Minibinder against a DUF1330 domain-containing protein: a stepwise design history

The target is a DUF1330 domain-containing protein from Alphaproteobacteria.
Target sequence: MASINPTRGQFAALRDVPQDAPVLMINLLRFNKVAEYAAGDPESGAAPVSGETAYGRYAAETLEIVLAAGGSQDWIGKPMLTVIGPGDEAWDHAFVARYPSSRAFMDMVKNPDYQRAVRHRNAATADSRLICCAEAAPGKTFLAGSSE
Starting binder sequence: MSDRQSRRLDKYERQSMFRMIMYVFTDKVDPNDEEAAKEKLKRVSEALRKLLGNSGYDTEEVEEILAEAEREFLRRLRRRR
Everything below is computed: a structure prediction model supplied the poses, and its interface score, not a lab assay, decided whether each change counted as better or worse.

Step 1 changed three binder residues, R4Y, L51M and S55G. For this variant, binding to the target was predicted to improve by a wide margin, so it became the current lead. Position 4, in a loop, had only brushed the target's W75, and Y4 made no lasting contact. On helix 2, L51 had packed against L63, S72 and Q73; M51 kept L63 and S72 and added V66 and L67. S55 had packed on I76, while G55 only skimmed S72, Q73 and D74. Methionine's long, flexible, nonpolar side chain probably suited the greasy patch around L63, but the three mutations were not separated.

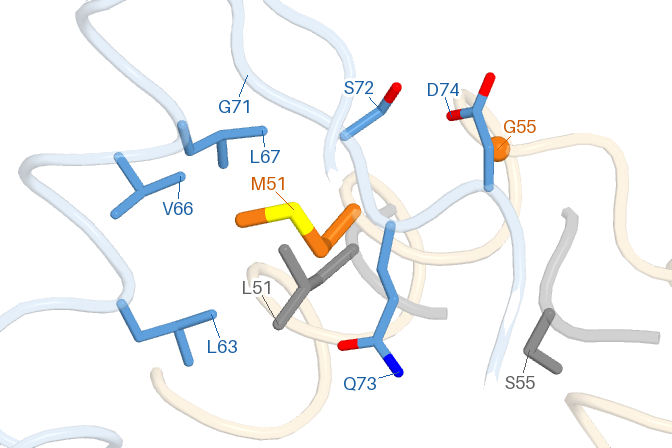
Close-up of L51M and S55G near target residues L63, V66, L67, G71, S72, Q73 and D74, with old side chains gray, new ones orange and the target's blue. In every panel, a dashed line is a polar contact in that particular model; the discussion ignores those that don't recur across predictions.

Step 2 combined Y4R, M20H and D27V. Relative to the current lead, the triple variant probably bound far worse, and the lead stayed. R4, like Y4, had no lasting contact. On helix 1, M20 had packed on the target's Y55, whereas H20 sat against G56. D27 had packed on R57 and A60 while its negative charge lay near that of E61; V27 removed the like charge and packed on A60 and E61. The whole pose also shifted, so these contacts cannot be compared one for one, and they do not show which mutation did the harm.

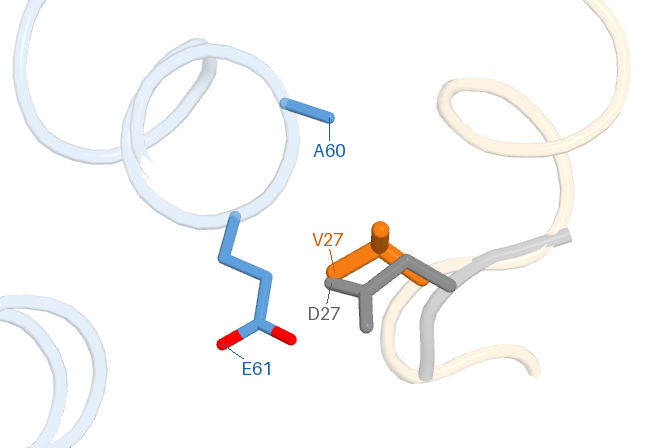
Close-up of D27V near target residues A60 and E61, with the old binder laid onto the new pose.

Step 3 brought in R19F, D27G and K28E. Predicted affinity for the target: much worsened, and the lead was kept. In the lead, R19 formed a salt bridge with E52 and K28 formed one with E61, with D27 between them in sequence. The model could not settle on a reliable placement for the variant, so there were no new contacts to read. A likely factor is charge: F19 cannot pair with E52, and E28 would put a negative side chain where a positive one had met E61.

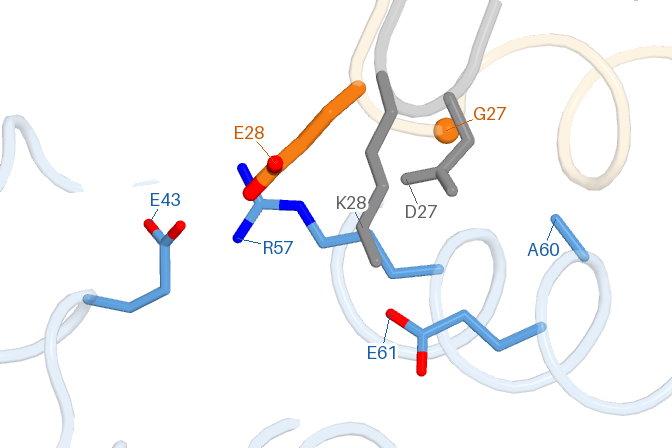
Close-up of D27G and K28E near target residues E43, R57, A60 and E61.

Step 4 tested E13N, S16M and K50F. Of the two, the current lead and this variant, the better predicted binder was the lead, by a wide margin. E13 and S16, on helix 1, had made only light contact around W75, I76, G77 and K78, while K50 on helix 2 had packed on L67. The variant's pose was too uncertain to show what replaced them. The old contacts alone do not explain so large a drop, particularly as two of the new side chains were greasier than the old.

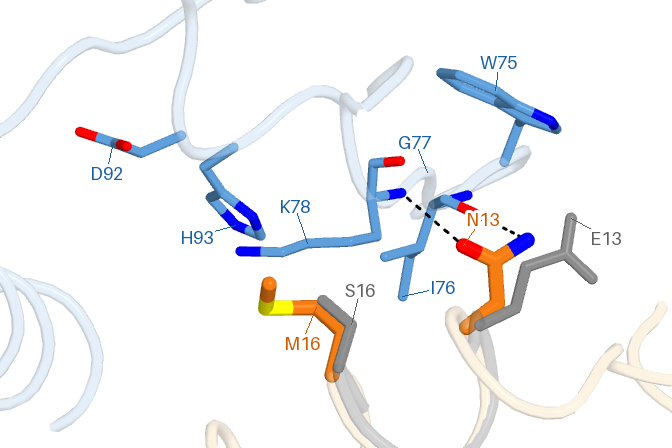
Close-up of S16M and E13N near target residues W75, I76, G77, K78, D92 and H93.

Step 5 made a single mutation, S2L, near the start of the chain. For the S2L variant, binding to the target was predicted to deteriorate sharply, and the lead remained in place. S2 had no lasting contact with the target, and the model gave no trustworthy position for L2. The contacts offer no explanation for this result.

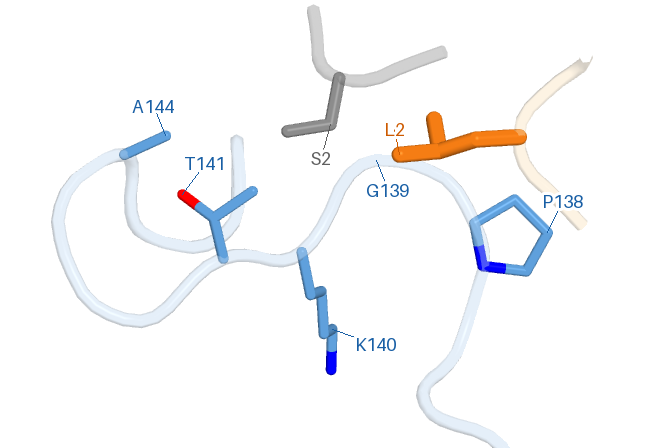
Close-up of S2L near target residues P138, G139, K140, T141 and A144, with the variant laid onto the earlier design's pose.

Step 6 paired Y4M with Y23R. Relative to the current lead, the double variant probably bound far worse and was not carried forward. Residue 4 had no steady partner on the target, but Y23, on helix 1, packed on E52, T53 and G56 and hydrogen-bonded to E52. An arginine there could in principle have paired with E52, yet no dependable pose emerged. Losing the aromatic ring may have cost more than the added charge could repay, though Y4M was not tested apart.

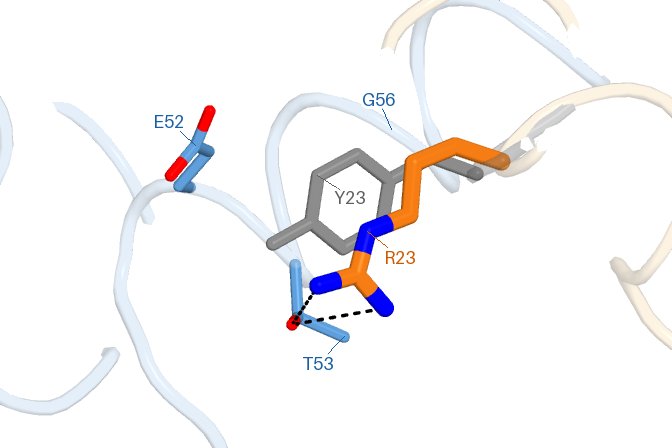
Close-up of Y23R near target residues E52, T53 and G56.

Step 7 combined K28R, M51V and N54R. Predicted affinity for the target: much worsened, leaving the lead unchanged. K28R kept the positive charge opposite E61. M51 had been packing on L63, V66, L67 and S72, and N54 had lightly touched L67, S72 and D74. The model was unsure where the variant sat, so the new contacts are unknown. Valine is shorter than methionine and may have filled the greasy patch less well, but the other two mutations could also have contributed.

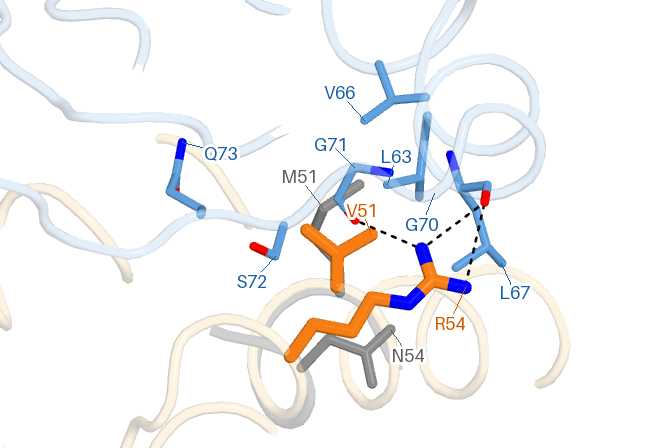
Close-up of M51V and N54R near target residues L63, V66, L67, G70, G71, S72 and Q73.

Step 8 exchanged two neighboring greasy residues on helix 2, V44L and L48V. Of the two, the current lead and the double variant, the better predicted binder was the variant, by a plain margin, and it became the new lead. V44 had only grazed L63; L44 lightly touched both L63 and E64. L48 had packed on L63, and V48 kept just a light touch. Elsewhere, the side chain of R7 gained a hydrogen bond to the backbone of the target's D74. The direct changes were small and mixed, so that new bond may account for part of the gain.

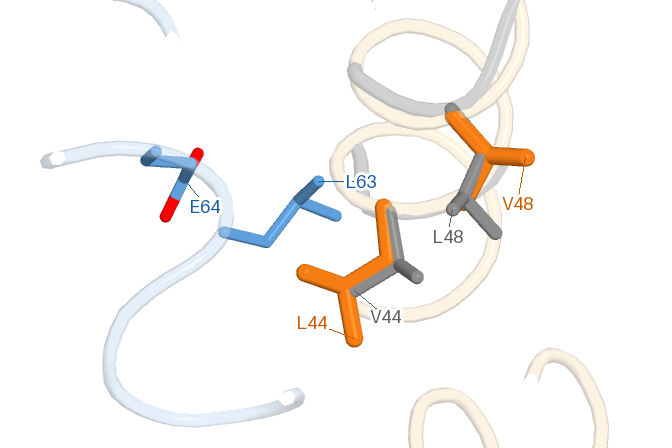
Close-up of V44L and L48V near target residues L63 and E64.

Step 9 tried R7Y together with M17L. For this variant, binding to the target was predicted to deteriorate badly, and the step 8 design stayed as lead. R7 had been bonded to the backbone of D74, and M17, on helix 1, had lightly touched Q73 and I76. No firm pose was found for the variant. Loss of the arginine's bond is a plausible cause; M17L merely exchanged one nonpolar side chain for another, but its share is unknown.

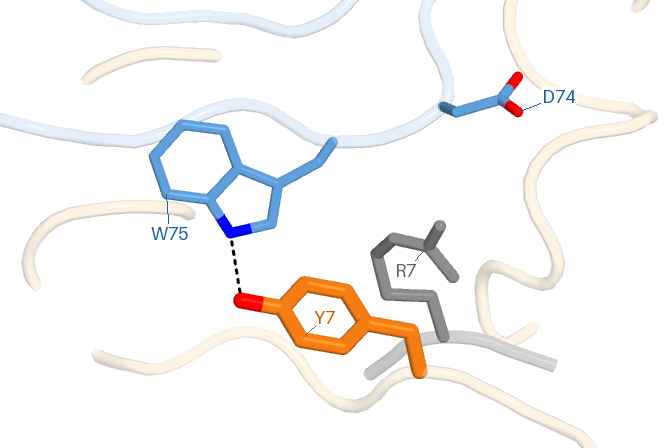
Close-up of R7Y near target residues D74 and W75.

Step 10 made M20H alone. Relative to the current lead, the M20H variant probably bound far worse, so M20 was retained. M20 had packed on Y55, while H20 packed on H93 instead. With nothing else changed, the loss belongs to this mutation. Histidine is more polar than methionine and was probably a poorer match for the ring of Y55.

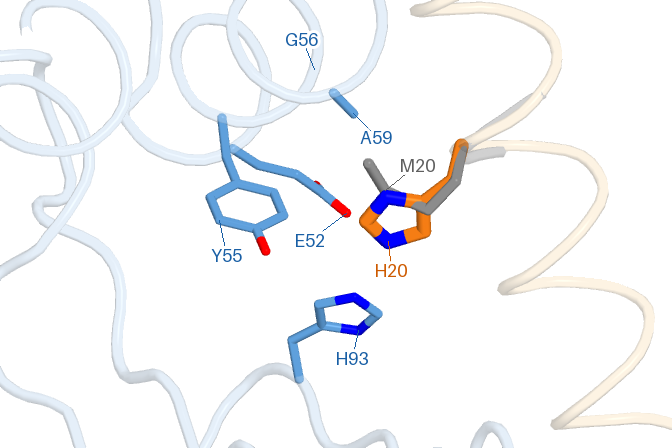
Close-up of M20H near target residues E52, Y55, G56, A59 and H93.

Step 11 combined R7M and M51L. Predicted affinity for the target: much worsened, with no change of lead. M7 has no side-chain group able to replace R7's hydrogen bond to the backbone of D74. M51 had packed on L63, V66, L67, S72 and Q73; L51 restored the residue of the starting design. The pose was again unreliable. The lost hydrogen bond may have mattered, but the pair does not reveal how the cost was divided.

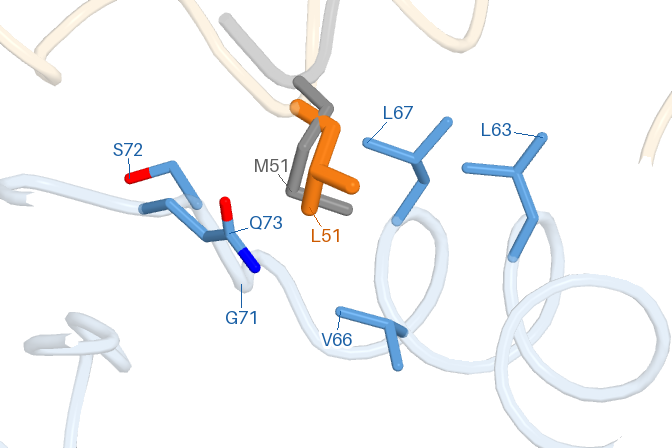
Close-up of M51L near target residues L63, V66, L67, G71, S72 and Q73.

Step 12 changed one loop residue, L9F. Of the two, the current lead and the L9F variant, the better predicted binder was the variant, by a plain margin, and it took over as lead. L9 had only brushed I76, and F9 made no steady contact at all. The visible gains lay elsewhere: M20 now packed on H93 as well as Y55, and L52 packed on Q73. Any benefit of F9 was therefore probably indirect, and the contacts do not show how it arose.

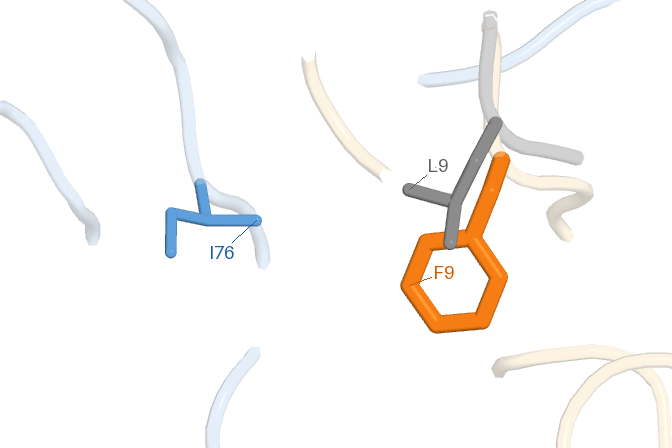
Close-up of L9F near target residue I76.

Step 13 joined R7K and Y23D. For this variant, binding to the target was predicted to deteriorate severely, and the L9F design remained the lead. K7 preserved the hydrogen bond to the backbone of D74 and also packed on that residue. Y23 had packed on E52, T53 and G56, whereas D23 set a negative charge close to that of E52. Y57 gained packing on I76, but S16 lost its packing there and M20 lost H93. Repulsion between D23 and E52 is a likely contributor.

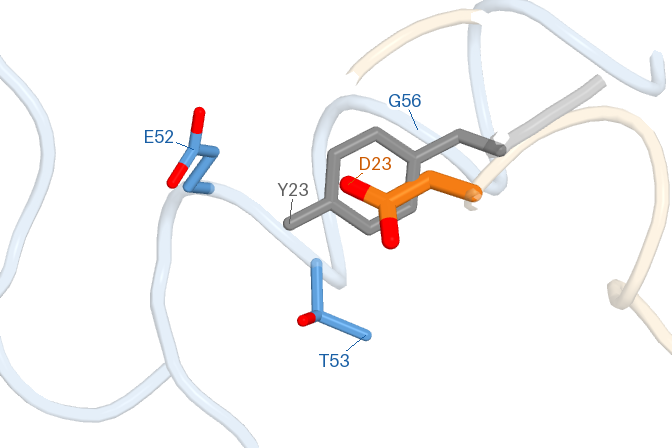
Close-up of Y23D near target residues E52, T53 and G56.

Step 14 tested D3R with D27V. Relative to the current lead, the double variant probably bound far worse and was dropped. Residue 3 had no lasting contact before or after. D27 had packed on A60 near the like-charged E61; V27 packed on R57 and A60, and K28 gained packing on A60. Against that, S16 lost I76, M20 lost H93 and V24 lost A59. Those losses on helix 1 may outweigh the local gain, though their cause is unclear.

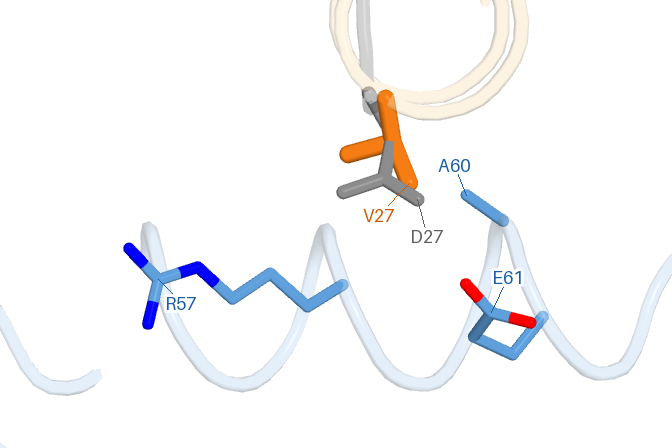
Close-up of D27V near target residues R57, A60 and E61.

Step 15 put M20H, alone, into the newer lead. Predicted affinity for the target: much worsened, so M20 stayed. M20 had packed on both Y55 and H93, whereas H20 only lightly touched Y55, A59 and H93. The smaller, more polar side chain probably filled this spot less well.

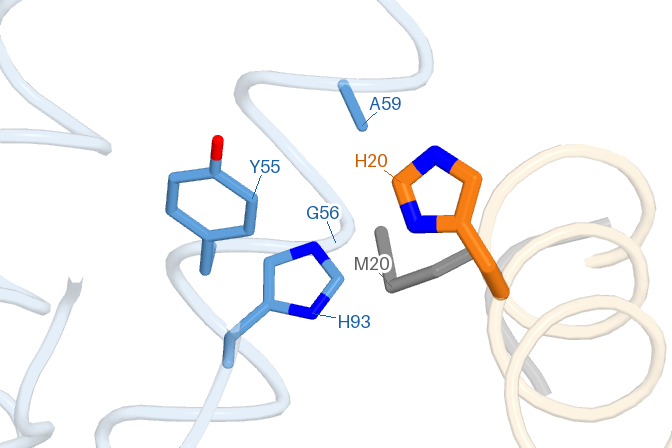
Close-up of M20H near target residues Y55, G56, A59 and H93.

Step 16 made L52Y on helix 2. Of the two, the current lead and the L52Y variant, the better predicted binder was the lead, by a wide margin. L52 had packed on Q73, and the model found no reliable pose for Y52. Tyrosine is bulkier and more polar than leucine, and may not have been accommodated there.

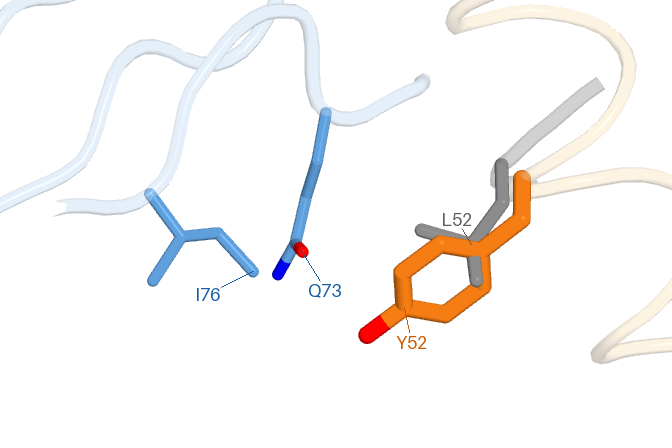
Close-up of L52Y near target residues Q73 and I76.

The best design overall was therefore the one from step 12, carrying R4Y, L9F, V44L, L48V, L51M and S55G, and predicted to bind far better than the starting binder.
Final binder sequence: MSDYQSRRFDKYERQSMFRMIMYVFTDKVDPNDEEAAKEKLKRLSEAVRKMLGNGGYDTEEVEEILAEAEREFLRRLRRRR

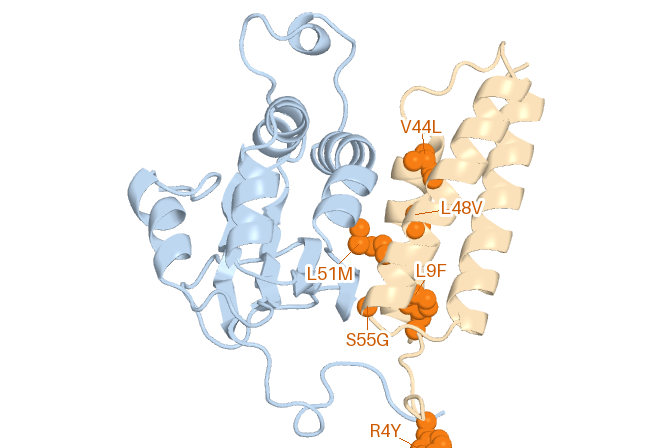
The whole final complex, with the target pale blue, the binder pale orange and the side chains that differ from the start shown as orange spheres.

What this target wants, as far as the predictions show, is a binder with a greasy center and well-placed charges around it. On helix 2, position 51 favors a long, flexible nonpolar side chain: M51 covers L63, V66, L67, S72 and Q73, and its backbone bonds to that of Q73. Leucine and valine there both fared worse in later steps, though always alongside other mutations. A47 and K50 add packing on L63 and L67. On helix 1, M20 against Y55 and H93 is the best-supported choice, since histidine alone lost heavily in two successive leads.

The acidic residues E52, E61 and E64 favor positive partners, supplied by R19, K28 and R43. The predictions advise against adding negative charge near them, though D27 is a caution: it sits near E61, yet both variants with D27V did worse. Y23 is worth keeping as an aromatic over E52, T53 and G56, since neither arginine nor aspartate served in the combinations tried. R7 is best left as arginine, bonded to the backbone of D74; lysine kept that bond but was tested only beside Y23D. At position 52, leucine is favored over tyrosine. Finally, residues without contacts are not free to change: S2L was predicted to be costly and L9F helpful, and the contacts explain neither.